Designing a minibinder against a Chryseobacterium rhodanese domain-containing protein

The site on this target mixes small patches of leucine, isoleucine and alanine with glutamines, aspartates and lysines. A binder has to cover the nonpolar surface while finding partners for the polar groups that it displaces from water. The design here is a helical minibinder of 64 residues.

Target sequence: MRNQIWGFIFVTSALLSACKTSTTATAQNNALPNIKEVVNSNDVTLVDVRVPEQYKEGTAKNAINIPLADIQSNIGSLKGKKVVVFCNKGIQADQAVQILKKNGVDVYDGTSWKNVKAIQEENAAPK

Starting binder: QEPLTREEALRILASPKYYDEYDDFMEEAKQERRSQYGSNEEFYEDMNEEYMRKKGLTEEDLEQ

Predicted complex (target, then binder):
């Protein structure tokens, strides 16, 4: 088998040396967008950029679906809003971010729908 | 009659039938070639064009 590789087994190094080697990112005030705060904001617009078939199978709470191919034609509805885009692996979300930023939309990269949903569930404070 | 628009081509190529192949292609390309570009915009533009060409859709087909 070819899967006894590799990288995430180094969790032990990161735990003692520098907090960075075992995790892909450390949540810092300025190192990454403040995505947890944005996702849980009351004025956020959560946009799943996957195709409708995947959106219907499951997505983040209160997310709307605007497939990547349709983002350009939907810029007008997103202007003036605080937008978080996400998909399966972050590839399509990264592209949507580029399009929306180029057109002046206040957009944040949520990476995957599972990441955004996990952020929502982690912040399960009473409303 | 006119060939597929760019939006129609992207919708077809990103459809559930091709979604995993497209994501795998782009993830691998990002890992291997992103550093050759000065911006994400340039990178994605080139890679999307390459993927469309690989699937047999070109800007020529879309603009004729």
């Amino acid at each position: 088998m070819r899967n006894q590789i590799w990288g995430f087994i180094f969790v032990t190094s990161a735990l003692l040396s520098a907090c960075k080697t075992s995790t892909t990112a450390t949540a810092q005030n300025n190192a990454l967008p403040n995505i947890k705060e944005v996702v849980n904001s009351n004025d956020v617009t959560l946009v799943d950029v996957r195709v409708p078939e995947q959106y219907k199978e499951g997505t983040a709470k209160n997310a709307i679906n605007i497939p990547l191919a349709d983002i350009q034609s939907n810029i007008g509805s997103l202007k003036g809003k605080k937008v978080v885009v996400f998909c399966n692996k972050g590839i399509q979300a990264d592209q949507a971010v580029q399009i929306l930023k180029k057109n002046g939309v206040d957009v944040y990269d949520g990476t995957s729908w599972k990441n955004v949903k996990a952020i929502q569930e982690e912040n399960a404070a009473p409303k | 009659q006119e060939p597929l628009t760019r939006e129609e081509a992207l919708r077809i190529l990103a459809s559930p039938k091709y979604y995993d192949e497209y994501d795998d292609f782009m993830e691998e390309a990002k890992q291997e070639r992103r550093s050759q570009y000065g911006s994400n915009e340039e990178f994605y533009e080139d890679m999307n064009e390459e993927y469309m060409r690989k699937k047999g859709l070109t800007e020529e087909d879309l603009e004729q």

In the starting model, binder helix 1 lies beside target Ala69 and Asp70, helix 2 crosses target Lys89 and Ile91, and helix 3 meets target Asp94, Gln95, Gln98 and Lys102. All structures are models, and every effect on binding is a computed estimate that no experiment has tested.

Substitutions are always in the binder. Each variant is made from and compared with the parent sequence, meaning the best design up to that point.

Variant 1. Glu7 to Asp, Tyr19 to Phe, Asp24 to Arg and Lys30 to Ser are together predicted to weaken binding. No reliable pose emerges, so any explanation rests on the parent's contacts. Phe19 lacks the hydroxyl to hydrogen-bond with target Asn88, Ser30 cannot keep the salt bridge to target Asp94, and Arg24 would face target Lys89 with a like charge. The parent sequence stays.

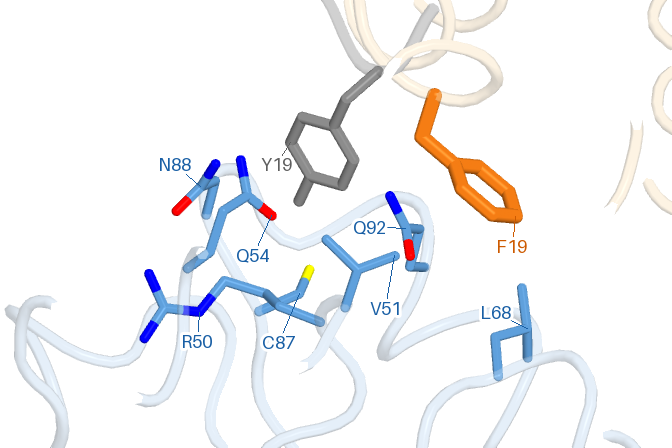
Tyr19 to Phe near target Gln54, Asn88 and Gln92, with the old side chain in gray, the new one in orange and target residues in blue. Only one of the repeated predictions is pictured each time, with dashes for its possible hydrogen bonds; only those that persist from model to model count as bonds in the text.

Variant 2. Leu10 to Tyr with Glu27 to Ile is predicted to strengthen binding greatly. On helix 1, Leu10 only grazes target Ala69, whereas the larger ring spans target Leu68, Ala69 and Ile99. On helix 2, Ile27 gives up a salt bridge to target Lys89 and instead rests against that residue and target Ile91, which Tyr22 now also touches. Better cover of both nonpolar patches probably accounts for the gain. Both substitutions carry forward.

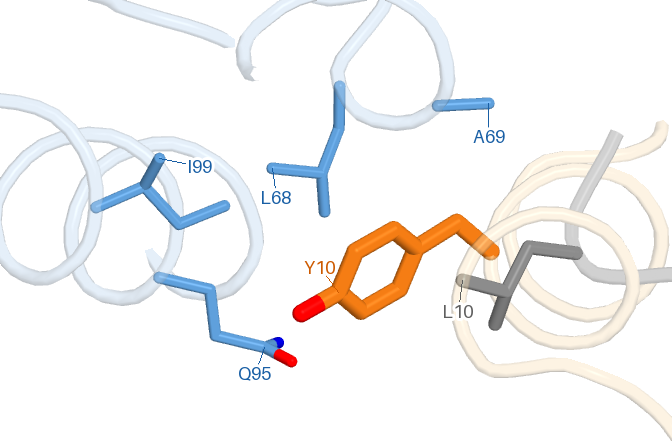
Leu10 to Tyr beside target Leu68, Ala69, Gln95 and Ile99.

Variant 3. Combining Lys30 to Trp with Glu41 to Ser is predicted to weaken binding sharply, and the model cannot place the binder with confidence. In the parent, Lys30 pairs with target Asp94 and Glu41, on helix 3, with target Lys102. Neither replacement is charged, so losing both salt bridges is a likely cause. The variant is dropped.

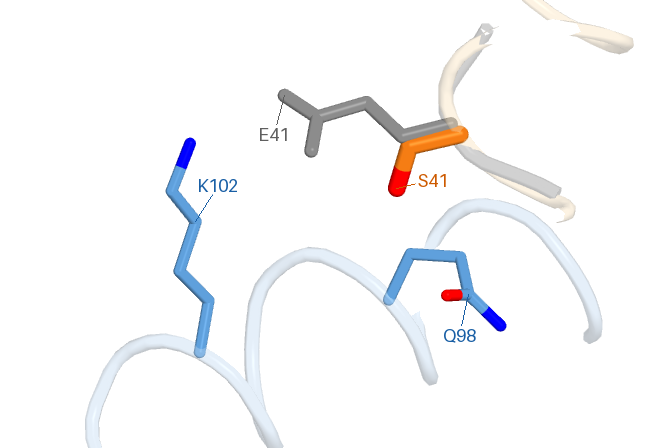
Glu41 to Ser near target Gln98 and Lys102.

Variant 4. With Arg11 to Ile and Tyr44 to Leu, predicted binding is much weaker and the pose is uncertain. Arg11 on helix 1 lies against target Ala69 and pairs with target Asp70. Tyr44 on helix 3 contacts target Asp94 and Gln95 and hydrogen-bonds to the aspartate. Aliphatic side chains can supply neither polar interaction, which may explain the result. Neither substitution is kept.

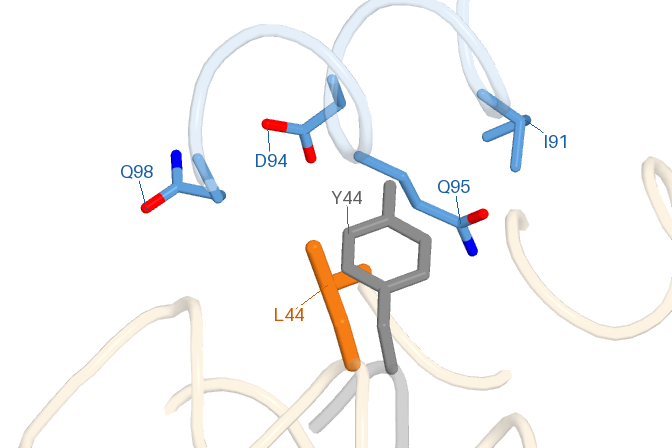
Tyr44 to Leu among target Ile91, Asp94, Gln95 and Gln98.

Variant 5. Asp23 to Arg, Asp24 to Arg, Ile27 to Phe and Glu41 to Arg are predicted to weaken binding severely, with no dependable pose. The parent's Asp23, Asp24 and Ile27 all contact target Lys89, while Glu41 pairs with target Lys102. Turning three acids into arginines plausibly replaces attraction with repulsion, leaving the effect of Phe27 unresolved. The parent sequence is unchanged.

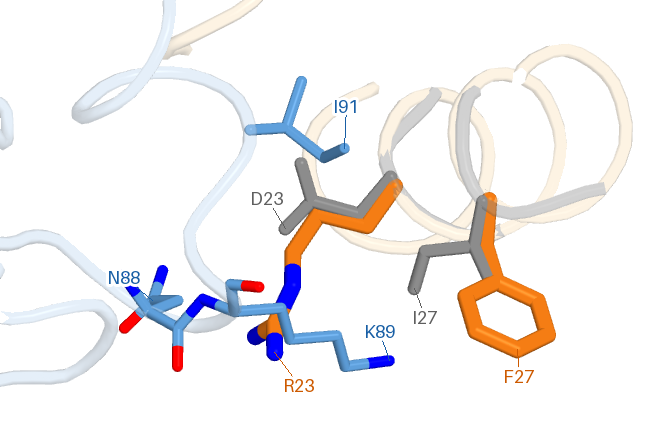
Asp23 to Arg and Ile27 to Phe near target Asn88, Lys89 and Ile91.

Variant 6. A large weakening of binding is predicted for Tyr10 to Leu with Asn48 to Glu. Leu10 touches target Leu68 and Ala69 but misses target Ile99, and Tyr22 loses target Ile91. Glu48 on helix 3 preserves the hydrogen bond to target Gln95. Reduced nonpolar packing thus seems the likelier cause, although Glu7 also comes close to the like charge of target Asp70. The variant is set aside.

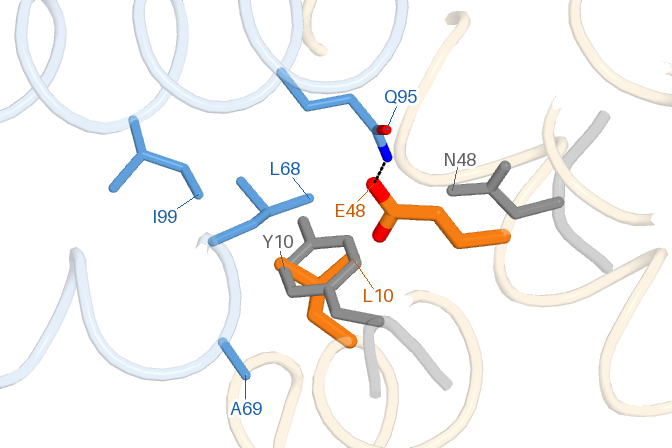
Tyr10 to Leu beside target Leu68, Ala69 and Ile99.

Variant 7. Asn40 to Glu and Glu63 to Asn are together predicted to strengthen binding. On helix 3, Asn40 rests on target Gln98, while its replacement sits near target Asp94, normally an unfavorable meeting of two acids. Position 63, in the tail, has no lasting target contact with either residue. The contacts do not explain the gain. This variant becomes the parent sequence.

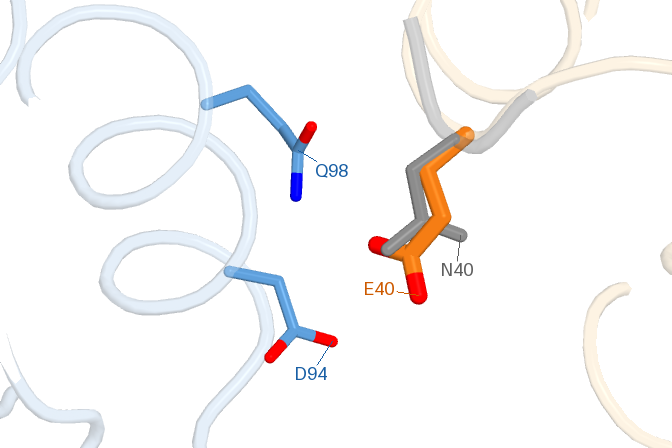
Asn40 to Glu near target Asp94 and Gln98.

Variant 8. Leu13 to Met with Met52 to Leu is predicted to weaken binding greatly. Neither position, on helices 1 and 3 respectively, steadily touches the target before or after. Yet Arg6 loses its hydrogen bond to target Gln72 and its packing against target Ile99, and Glu7 leaves target Ala69. Altered packing within the binder may be shifting helix 1. The parent sequence stands.

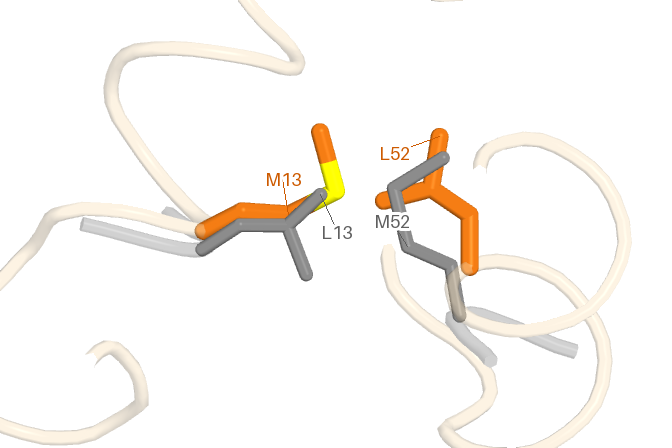
Leu13 to Met and Met52 to Leu, with no target residue near enough to be drawn.

Variant 9. For Leu13 to Met with Tyr19 to Ala, binding is predicted to weaken substantially. Ala19 on helix 2 hardly reaches target Gln54, which the tyrosine lies against. Arg6 and Glu7 lose the same contacts as in variant 8, casting suspicion on the shared Met13 without isolating it. Both substitutions are discarded.

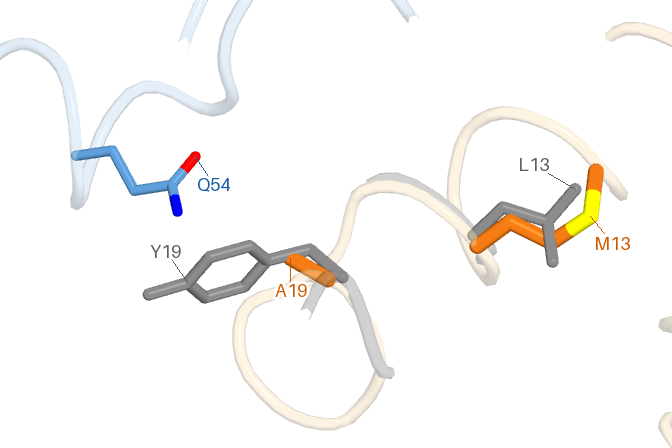
Tyr19 to Ala and Leu13 to Met, shown with target Gln54.

Variant 10. Tyr10 to Phe, Ala14 to Leu, Tyr19 to Pro and Glu40 to Asn are predicted to weaken binding considerably. Leu14 adds packing against target Leu68 and Gln92, Pro19 keeps target Gln54, and Asn40 hydrogen-bonds to target Asp94. However, Phe10 misses target Ile99, Arg6 loses target Gln72 and Ile99, and Arg11 leaves target Ala69. These helix 1 losses seem to outweigh the gains, and the parent sequence stays.

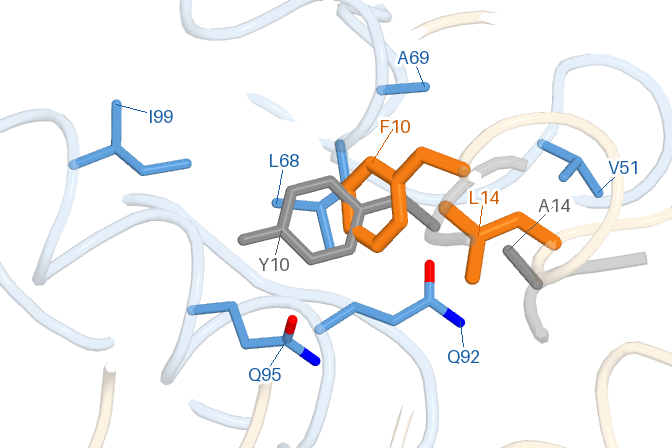
Tyr10 to Phe and Ala14 to Leu near target Leu68, Ala69, Gln92 and Ile99.

Variant 11. Predicted binding becomes far weaker with Arg11 to His and Tyr44 to Phe. The shorter His11 only brushes target Ala69, and Arg6 and Glu7 again lose their contacts. Phe44 still lies against target Asp94 and Gln95 but has no hydroxyl to bond with the aspartate. Either substitution could be responsible, and neither is retained.

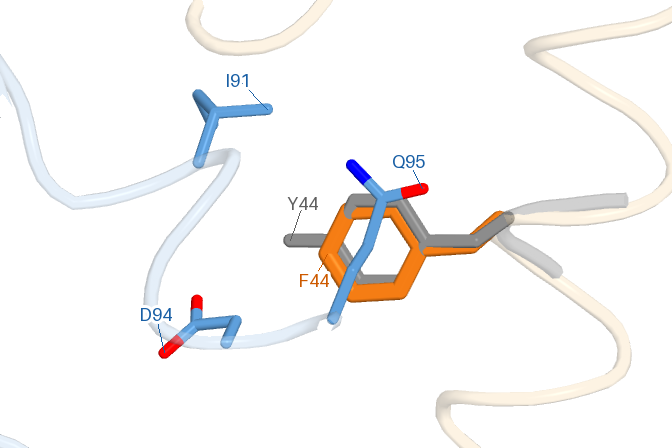
Tyr44 to Phe beside target Ile91, Asp94 and Gln95.

Variant 12. Tyr19 to Ala, Glu49 to Arg, Glu59 to Arg and Glu60 to Ala are predicted to strengthen binding. Position 19 gives up target Gln54, while Pro16 in the nearby loop gains target Val51. Position 49 on helix 3 and positions 59 and 60 in the tail remain without steady target contacts. The binder's reduced negative charge may help, but the contacts offer little explanation. Ala19 is evidently tolerated here, adding to the suspicion of Met13 in variant 9. All four substitutions enter the parent sequence.

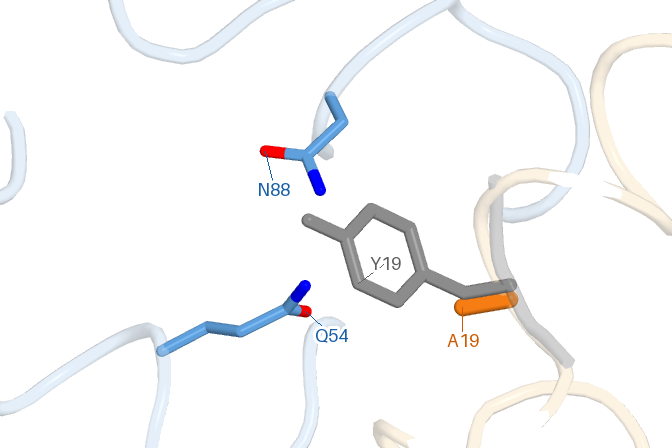
Tyr19 to Ala near target Gln54 and Asn88.

Variant 13. The combination of Tyr10 to Phe, Asp23 to Lys, Lys30 to Arg and Glu41 to Ser is predicted to weaken binding sharply, leaving the pose unresolved. Ser41 cannot form the salt bridge to target Lys102, and Lys23 puts a positive charge where the parent touches target Ile91, near target Lys89. These may matter more than the milder changes at 10 and 30, though none is separated. The variant is dropped.

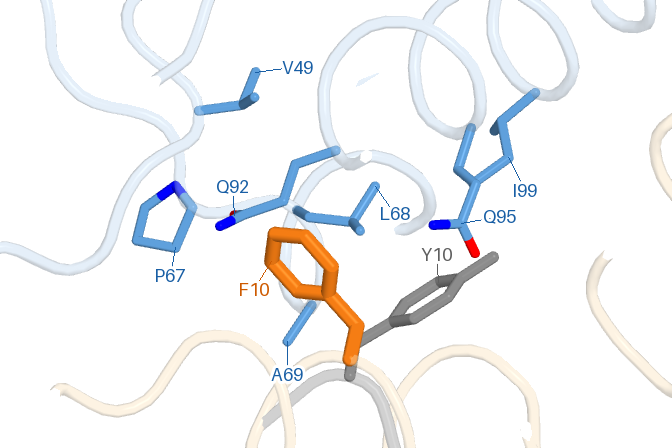
Tyr10 to Phe near target Leu68, Ala69, Gln95 and Ile99.

Variant 14. Weaker binding is predicted for Glu7 to Met, Asp20 to Gln, Ile27 to Met and Glu40 to Ile. Met7 adds target Gln72, Met27 keeps target Lys89 and Ile91, and Gln20 loses only a marginal contact. Ile40 stays on target Gln98 without the like charge near target Asp94. However, Arg6 loses its bond to target Gln72, and both Arg6 and Tyr10 leave target Ile99, which may explain the decline. The parent sequence stands.

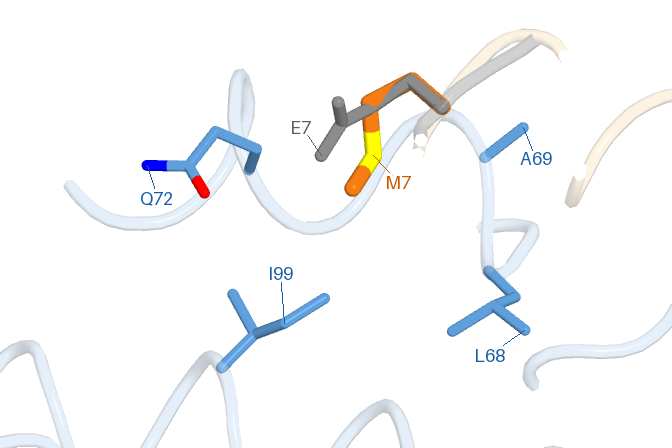
Glu7 to Met beside target Leu68, Ala69, Gln72 and Ile99.

Variant 15. Tyr10 to Leu, Arg11 to Met, Ile27 to Tyr and Gln64 to Asp are predicted to weaken binding greatly. Leu10 exchanges target Ala69 and Ile99 for target Gln95, and the uncharged Met11 forfeits the salt bridge to target Asp70. Tyr27 keeps its neighbors, though Tyr22 loses target Ile91, and the terminal position 64 stays free of steady contacts. The helix 1 changes are the likeliest cause. Nothing carries forward.

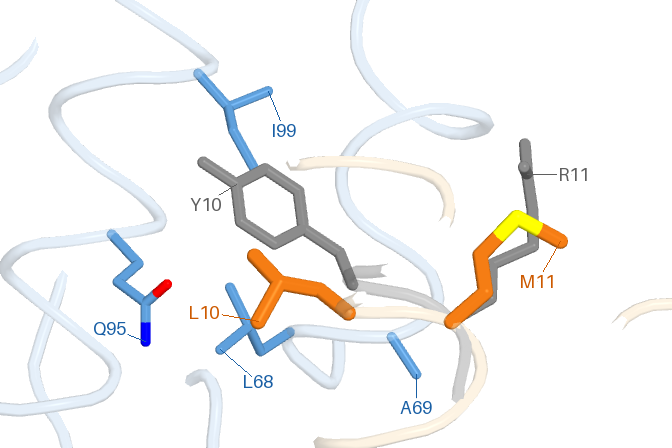
Tyr10 to Leu and Arg11 to Met near target Leu68, Ala69, Gln95 and Ile99.

Variant 16. With Arg6 to Asn, Glu7 to Asp, Arg11 to His and Asp24 to Gln, binding is predicted to weaken severely, and no trustworthy pose results. The three shorter helix 1 side chains may fall short of target Ala69, Asp70, Gln72 and Ile99. Gln24 also lacks the charge that pairs with target Lys89. The parent sequence is retained.

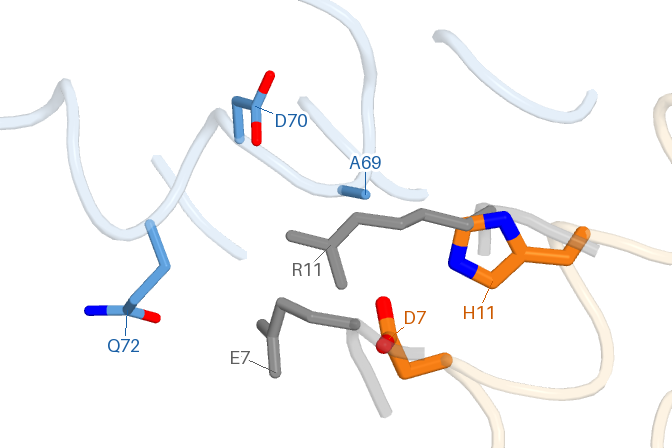
Arg11 to His and Glu7 to Asp near target Ala69, Asp70 and Gln72.

Variant 17. Arg11 to His, Ile27 to Tyr, Glu40 to Asp and Glu41 to Ile are predicted to weaken binding. His11 keeps target Ala69 but loses the salt bridge to target Asp70, and Ile41 trades the bridge to target Lys102 for contact with target Gln98. Tyr27 keeps its contacts, and Asp40 remains near target Asp94. Tyr10 exchanges target Ile99 for a hydrogen bond to target Gln95, apparently too little compensation. The variant is discarded.

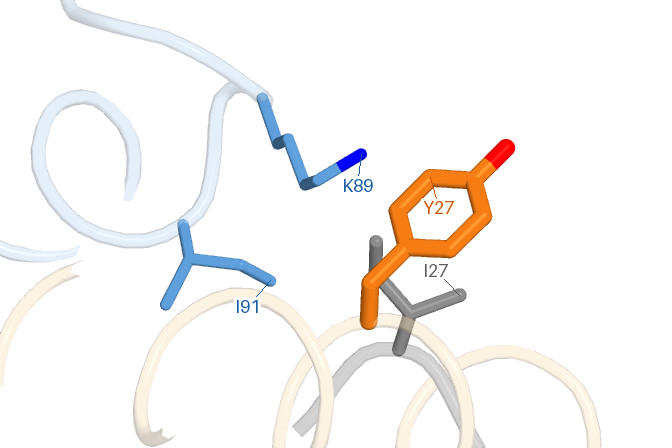
Ile27 to Tyr beside target Lys89 and Ile91.

Variant 18. A large loss of binding is predicted for Arg6 to Gln, Arg11 to Leu, Tyr22 to Lys and Asp24 to Asn, with no convincing placement on the target. The substitutions remove the charges that pair with target Asp70 and Lys89, the arginine reaching target Gln72 and Ile99, and the tyrosine that covers target Ile91 and bonds to target Gln95. These losses probably add up. The parent sequence stays.

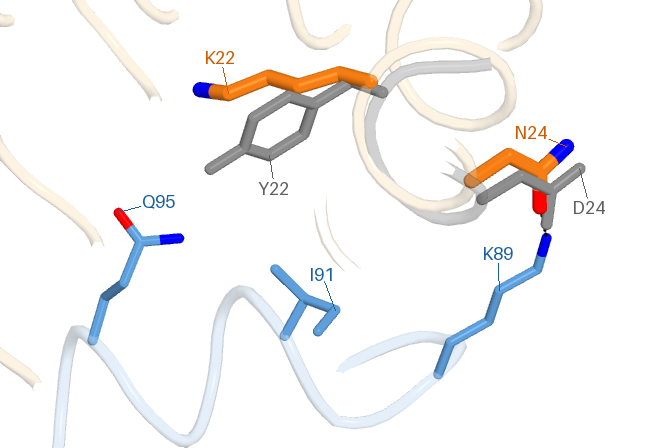
Tyr22 to Lys and Asp24 to Asn near target Lys89, Ile91 and Gln95.

The best design overall is variant 12, which also inherits the substitutions of variants 2 and 7. It is predicted to bind much more strongly than the starting binder, with a confidently modeled interface.

Final binder: QEPLTREEAYRILASPKYADEYDDFMIEAKQERRSQYGSEEEFYEDMNREYMRKKGLTRADLNQ

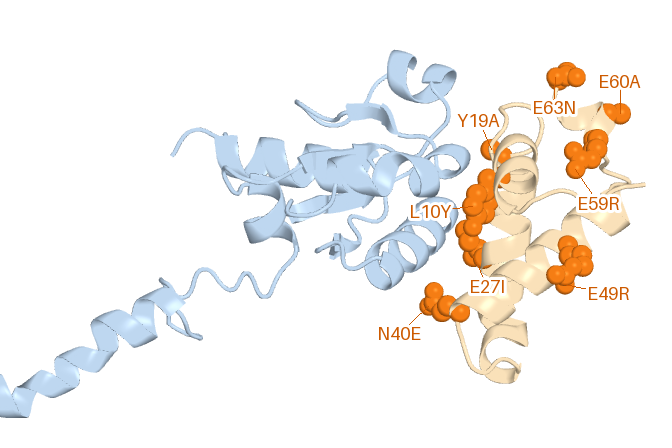
The final complex, with the target in pale blue, the binder in pale orange and side chains that differ from the start as orange spheres.

The predictions favor covering two nonpolar patches on this target. Target Leu68, Ala69 and Ile99 suit tyrosine at binder position 10, supported by Arg6, which also hydrogen-bonds to target Gln72. Target Ile91 suits Ile27, together with Tyr22 and Met26.

Around these patches, the models favor complementary charges: binder Arg11 for target Asp70, Asp24 for target Lys89, Lys30 for target Asp94 and Glu41 for target Lys102. They also favor hydrogen-bonding side chains, with binder Tyr44 meeting target Asp94, and Tyr22 and Asn48 meeting target Gln95. Binder position 19 can be small.

The predictions argue against neutralizing or reversing the paired charges, replacing Tyr10 or Tyr44, and changes that pull helix 1 off target Ile99, possibly including indirect ones such as Met13. Every variant carries several substitutions, so each preference for a single position remains an inference.